Engineer: The binder covers a patch of 7,8-dihydroneopterin aldolase from Pseudomonadota where methionine and leucine side chains lie among charged residues.

The target sequence is: MKLETTEAPALAPAPRKARPLRTATFSAPPLAGDDTIFLRGLRVEALIGVYEHERHAPQPLVIDLELGLTHSRACFSDNLNDAVDYGAVVAAVRRHAMLNRCELLEAFAQNVADTLLDDFELLSVAVHVSKPGIFDVADSVGVSIRRRRTRA

The starting design, a 64-residue minibinder, is: DEEYEEARRKFLARIKFARSLLNREPEPTEEMQKRLDKLEELEEKAEESGQDIDALYEELVAAF

Modelled complex:
Amino acid sequence: MKLETTEAPALAPAPRKARPLRTATFSAPPLAGDDTIFLRGLRVEALIGVYEHERHAPQPLVIDLELGLTHSRACFSDNLNDAVDYGAVVAAVRRHAMLNRCELLEAFAQNVADTLLDDFELLSVAVHVSKPGIFDVADSVGVSIRRRRTRA
Amino acid sequence: DEEYEEARRKFLARIKFARSLLNREPEPTEEMQKRLDKLEELEEKAEESGQDIDALYEELVAAF
């Protein structure tokens, strides 16, 4: 038996209360700088393209994302509430692919970027969309865009 | 006209594609079943002549 007893001081950490971060919001918190969350190689299918055969046959797309963090709090708090929910990010991208009406990769990428900036607390997004294997002599062709939040 | 019929065909291809993605799940949730039902409803509407295809697309987006 140990120290026992316990009950209050020997208690395993019960996460009844996350460490408060309120005072950190008034001090100069660590700058996010160039901190990002990334997703690489997200595979989806979409109806996309300008040609007739592309309107009826889903095409594979590979999507890479870099999401600019507005703050670094999760790095120091280890608190899920301070983190960007990348599962929700994946779901949003998959929804865009499922419902895509755009013909160009550029427009598809812009729509994804707009949604991510609108729905998540992000400073910026980089969206890379590629069509793998459509040429014998190249691994892929695609578009890469970067957008920043427009609010001051 | 031909432009309308092309828009209608594109919308129906979208419906078919969305249904195929939802049907890959072996056990549909209640939410997925509502979406499958909405796809069927929109498909039936799009098969009628004179429908506003852009409005049907907005209904599709709102349901997902």

How do they meet?

Analyst: All structures and outcomes here are computed predictions, with no assay behind them. On the binder's first helix, Arg14, Phe17, Ala18 and Leu21 cover the region around target Leu47, Met98 and Leu99. The third helix and terminal Phe64 lie along the target from Arg95 to Arg101. Each mutant is compared with its parent, the best design so far.

Engineer: Tell me what arginine 9 to serine, tyrosine 57 to tryptophan and leucine 60 to valine do to affinity.

Analyst: They raise predicted affinity, and this mutant becomes the parent. Ser9 hydrogen-bonds to target Arg55, where the arginine had no stable partner. Trp57 trades the tyrosine's hydrogen bond to the backbone of target Leu99 for packing against that residue, and stays against target Arg101. Val60 only grazes target Leu99. No single replacement can take the credit.

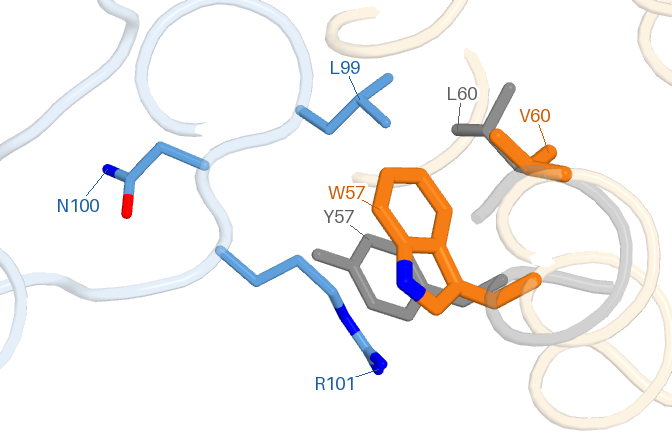
Tyrosine 57 to tryptophan and leucine 60 to valine, with old side chains gray, new ones orange, and target Leu99, Asn100 and Arg101 blue. Dashes in these pictures mark polar contacts in a single prediction; the text counts only contacts that most of the models share.

Engineer: What is your best estimate for glutamate 6 to arginine, arginine 14 to asparagine and glutamate 30 to glycine: do they strengthen, weaken or preserve binding?

Analyst: They preserve it, by this estimate, so the parent stays. Position 6 loses its salt bridge to target Arg55. Asn14 hydrogen-bonds to the target backbone at Asn100 instead of Arg101. Position 30, on the second helix, has no lasting target contact either way.

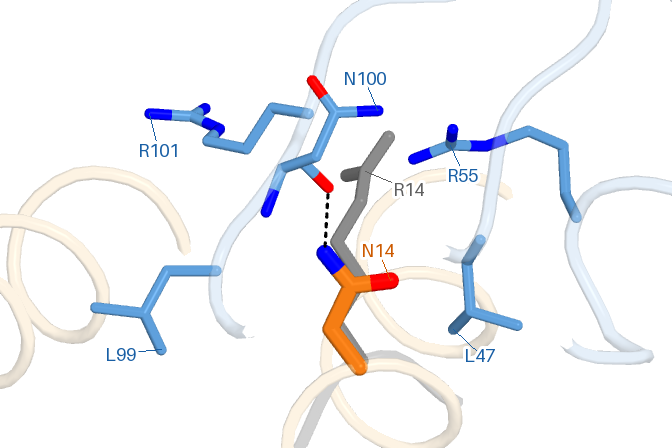
Arginine 14 to asparagine, with target Leu47, Asn100 and Arg101.

Engineer: Is binding enhanced by valine 60 to alanine?

Analyst: No, it is predicted to diminish, and Val60 stays. Both side chains only brush target Leu99, so the local contacts explain little. Farther off, binder Arg14 loses its hold on target Arg101, which may contribute.

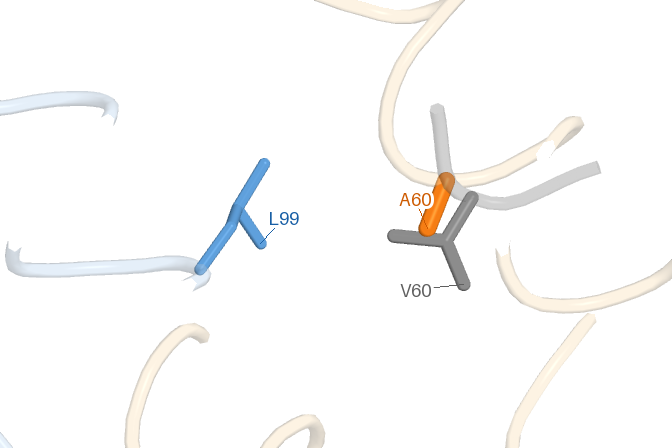
Valine 60 to alanine, with target Leu99.

Engineer: Evaluate alanine 13 to proline, arginine 14 to tyrosine and alanine 18 to leucine against the parent.

Analyst: This mutant probably underperforms it by a wide margin. Pro13 shifts from target Arg55 to His56, while Tyr14 and Leu18 each reach more of the target. However, binder Glu6 and Lys10 lose their salt bridges to target Arg55 and Glu103. Proline may distort the first helix, or the larger side chains may crowd it.

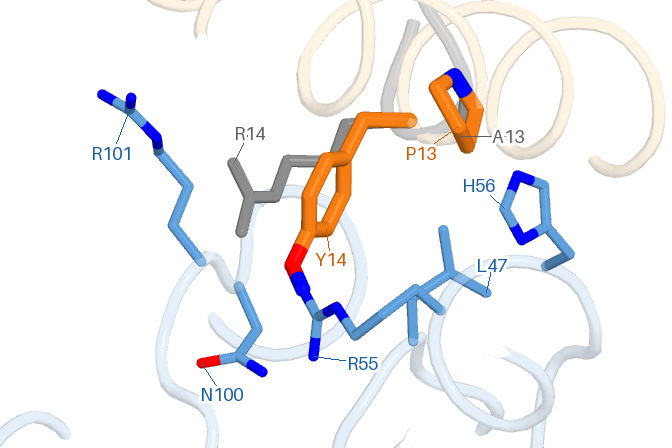
Arginine 14 to tyrosine and alanine 13 to proline, with target Leu47, Arg55, His56 and Arg101.

Engineer: Does arginine 24 to histidine reduce affinity?

Analyst: Yes, it reduces predicted affinity. Arg24 forms a salt bridge with target Glu45, whereas histidine finds no steady partner, presumably because it is shorter and mostly uncharged. The parent keeps arginine.

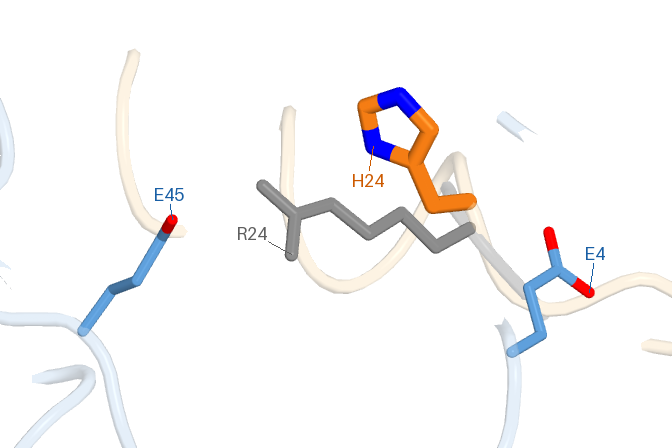
Arginine 24 to histidine, with target Glu4 and Glu45.

Engineer: Tell me what arginine 14 to asparagine does on its own.

Analyst: It leaves computed affinity about unchanged and is not kept. The arginine's packing and backbone hydrogen bond at target Arg101 again give way to a bond with the backbone of target Asn100. One polar arrangement seems about as useful as the other.

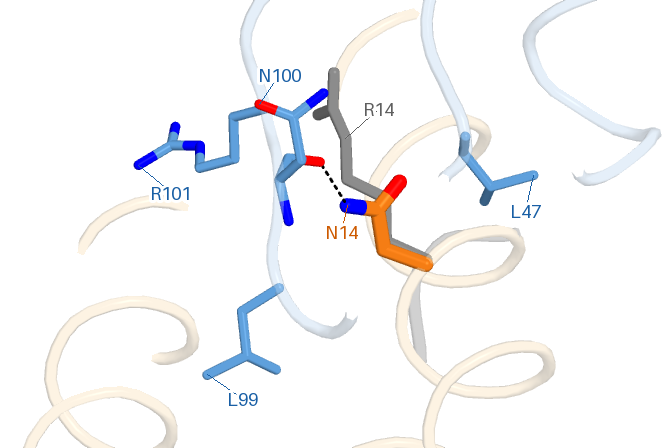
Arginine 14 to asparagine, with target Leu99, Asn100 and Arg101.

Engineer: Would you estimate that alanine 13 to valine strengthens, weakens or preserves binding?

Analyst: Preserves it, by this estimate. Valine rests against target His56 where alanine met target Arg55. Binder Lys10 loses its salt bridge to target Glu103, and binder Arg14 its hydrogen bond to target Arg101. The new packing may offset those losses, or they may matter little. Ala13 stays.

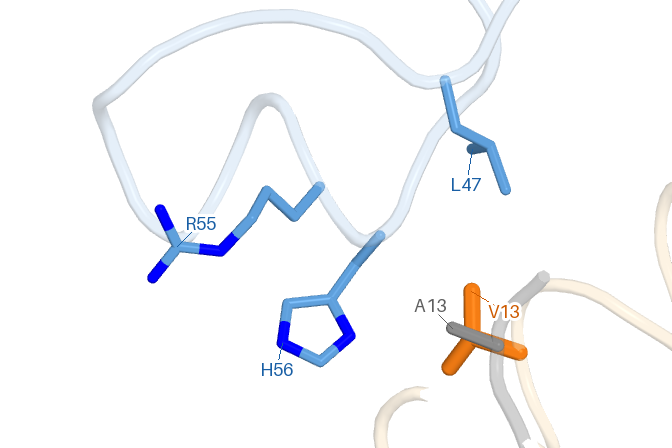
Alanine 13 to valine, with target Leu47, Arg55 and His56.

Engineer: Is binding enhanced by phenylalanine 17 to isoleucine, leucine 22 to tryptophan and arginine 24 to lysine?

Analyst: No, predicted binding is greatly diminished. In the parent, Phe17 lies against target Glu45, Ala46, Leu47 and Pro58, Leu22 meets target Met98, and Arg24 pairs with target Glu45. The mutant cannot be placed reliably on the target, so its contacts are unknown and the blame cannot be divided.

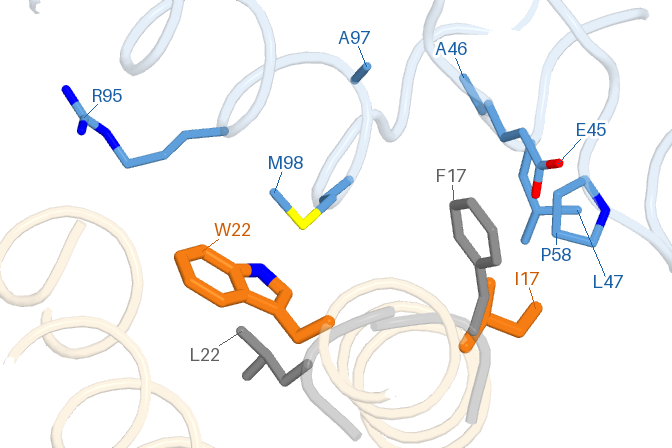
Phenylalanine 17 to isoleucine and leucine 22 to tryptophan, with target Glu45, Leu47, Pro58 and Met98.

Engineer: Evaluate lysine 16 to alanine, alanine 18 to valine and arginine 24 to glutamate.

Analyst: This mutant probably matches the parent, which stays. Position 16 has no lasting target contact either way, and Val18 meets target Met98 as alanine did. Glu24 loses the salt bridge to target Glu45, but the binder backbone at Val61 and Phe64 gains hydrogen bonds to target Arg95. Other changes may therefore make up for that bridge.

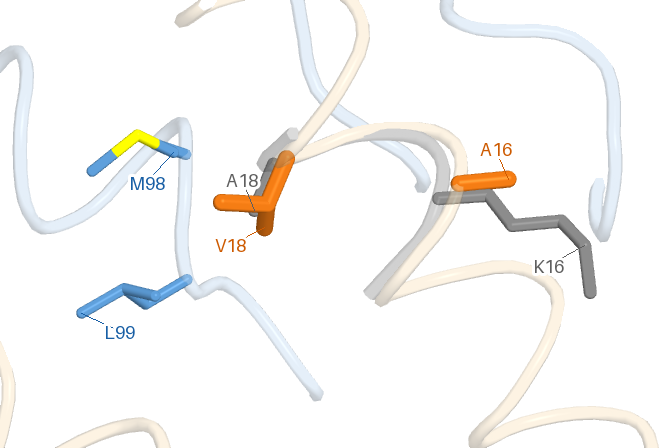
Alanine 18 to valine and lysine 16 to alanine, with target Met98 and Leu99.

Engineer: Does phenylalanine 17 to methionine reduce affinity?

Analyst: Yes, the predicted drop is large. Without the ring against target Glu45, Ala46, Leu47 and Pro58, no trustworthy bound arrangement emerges. Methionine is also hydrophobic, so this site seems to need the broad, rigid shape of phenylalanine, which stays.

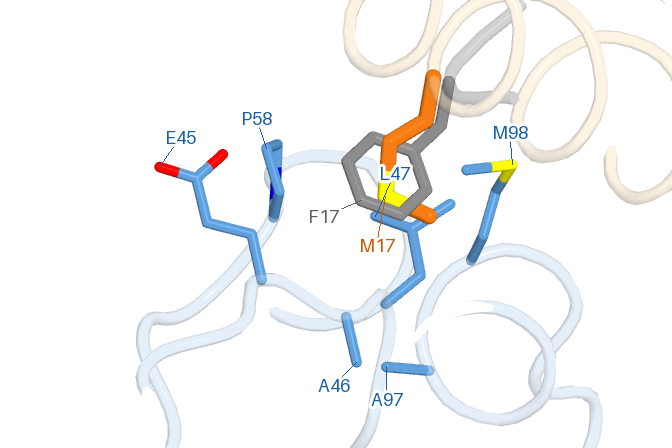
Phenylalanine 17 to methionine, with target Glu45, Ala46, Leu47 and Pro58.

Engineer: Tell me what phenylalanine 64 to tyrosine does to affinity.

Analyst: It lowers predicted affinity sharply. Phe64 nestles against target Arg95, Met98 and Leu99. Tyrosine loses the Met98 contact, and binder Arg14 loses its hydrogen bond to target Arg101. A hydroxyl is costly to bury without a partner and may displace the ring. Phe64 stays.

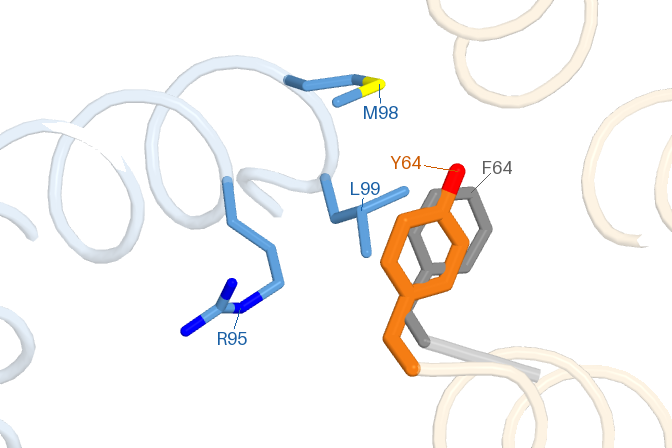
Phenylalanine 64 to tyrosine, with target Arg95, Met98 and Leu99.

Engineer: By your best estimate, does arginine 14 to valine strengthen, weaken or preserve binding?

Analyst: Strengthens, by this estimate, and this mutant becomes the parent. Valine gives up the arginine's hydrogen bond and packing at target Arg101 and settles against target Leu99. A compact nonpolar side chain plausibly suits that leucine better than a polar one that must shed water.

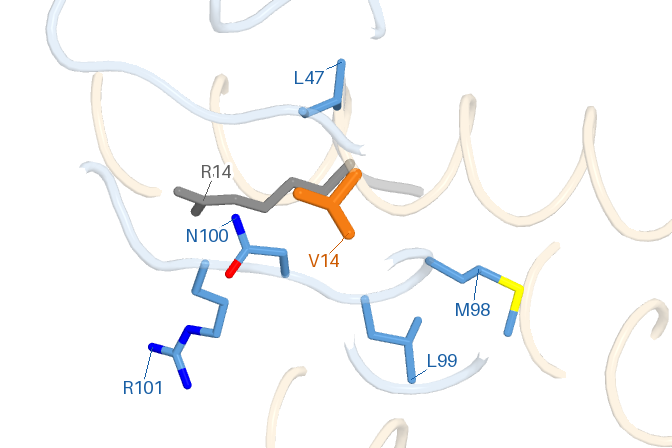
Arginine 14 to valine, with target Leu47, Leu99 and Arg101.

Engineer: Is binding enhanced by valine 14 to alanine?

Analyst: No, modelled binding is diminished. Alanine loses the packing against target Leu99 and only skims target Leu47. It seems too small to fill the space, and Val14 stays.

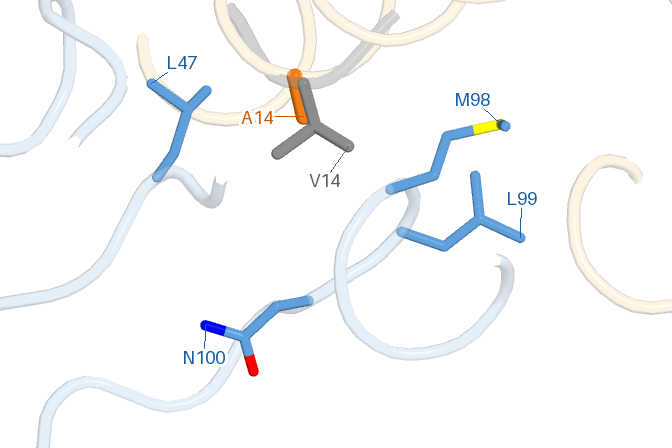
Valine 14 to alanine, with target Leu47 and Leu99.

Engineer: Evaluate lysine 10 to arginine, valine 14 to lysine and tryptophan 57 to phenylalanine.

Analyst: This mutant probably falls far below the parent. Arg10 forms a salt bridge with target Glu103, which lysine hardly reached, but also presses against positively charged target Arg55. Lys14 leaves target Leu99 for Leu47, Asn100 and Arg101, while Phe57 keeps target Arg101 and adds Leu99. Positive charge crowded near the target's arginines may outweigh the added contacts, though no replacement is isolated.

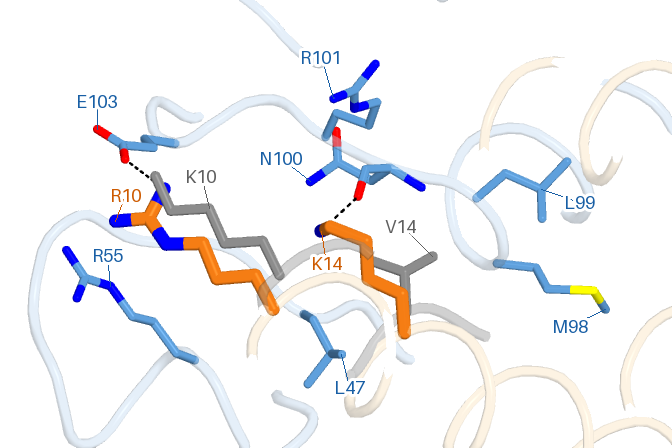
Valine 14 to lysine and lysine 10 to arginine, with target Arg55, Leu99, Arg101 and Glu103.

Engineer: Do alanine 18 to valine, leucine 21 to alanine and leucine 22 to phenylalanine reduce affinity?

Analyst: Yes, predicted affinity falls steeply, and the parent stays. Val18 and Phe22 maintain contact with target Met98, but Ala21 no longer reaches it. Since Val18 also appears in an earlier neutral mutant, losing Leu21 is a reasonable suspect, although the bulk of Phe22 could contribute.

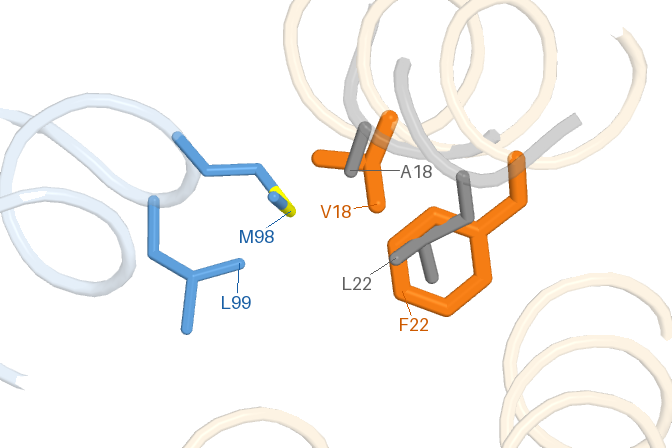
Alanine 18 to valine and leucine 22 to phenylalanine, with target Met98 and Leu99.

Engineer: Tell me what glutamate 6 to arginine, glutamate 47 to lysine and valine 60 to leucine do to affinity.

Analyst: They raise predicted affinity, making this the new parent. Glu6 had no stable contact in the previous parent. Arg6 forms a salt bridge with target Glu103 and a hydrogen bond to the backbone of target Val50. Despite their like charges, it also lies against target Arg55 and bonds to it through its own backbone. Binder Lys47, like the glutamate, has no steady target partner, and Leu60 retains the contact with target Leu99.

Elsewhere, binder Lys10 gains a hydrogen bond to the backbone of target Leu47, and binder Asp54 pairs with target Arg101. Arg6 is a tempting explanation, but it is never tested alone and makes none of these contacts in the earlier mutant that carries it.

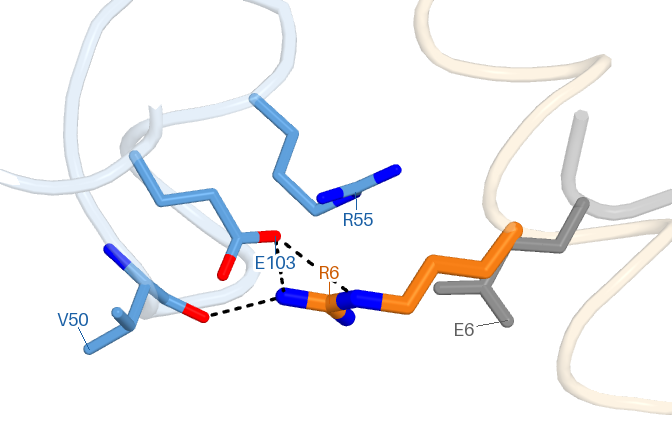
Glutamate 6 to arginine, with target Val50, Arg55 and Glu103.

Engineer: Which design is best overall?

Analyst: That last mutant, whose sequence is: DEEYERARSKFLAVIKFARSLLNREPEPTEEMQKRLDKLEELEEKAKESGQDIDALWEELVAAF

It differs from the start at Arg6, Ser9, Val14, Lys47 and Trp57, with Leu60 restored. It is predicted to bind far better than the starting design, and its interface is modelled with confidence.

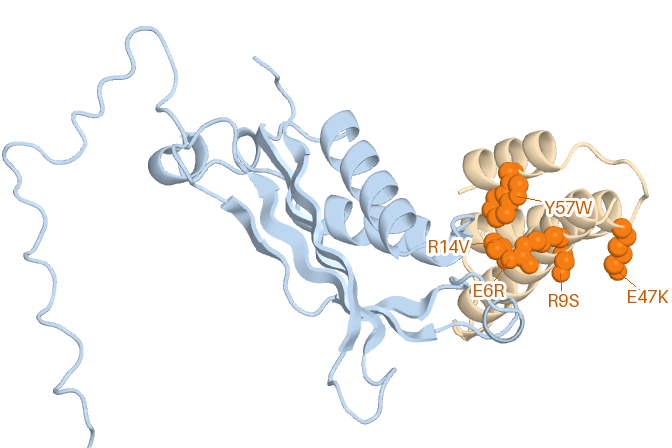
The final complex, with the target pale blue, the binder pale orange and side chains that differ from the start as orange spheres.

Engineer: What does this target want from a binder?

Analyst: The predictions favor a closely fitted hydrophobic centre. Binder Phe17 covers target Glu45, Ala46, Leu47, Pro58 and Met98, and binder Phe64 covers target Arg95, Met98 and Leu99. Beside them, binder Ala18 and Leu21 meet target Met98, while binder positions 14 and 60 do best with nonpolar side chains larger than alanine, here valine and leucine, against target Leu99.

Around that centre, the favored design pairs opposite charges: binder Arg24 with target Glu45, binder Asp54 with target Arg101, and binder Arg6 with target Glu103. Binder Trp57 also rests against target Arg101. Of these, only Arg24 has support from a lone replacement.

The predictions argue against removing the ring at binder position 17, adding a hydroxyl at 64, or shrinking 14 or 60 to alanine. Less certainly, since these come in combinations, they disfavor proline in the first helix, a shortened Leu21, and tyrosine or lysine at 14. Here they reward side chains of the right shape and polarity more reliably than extra contacts.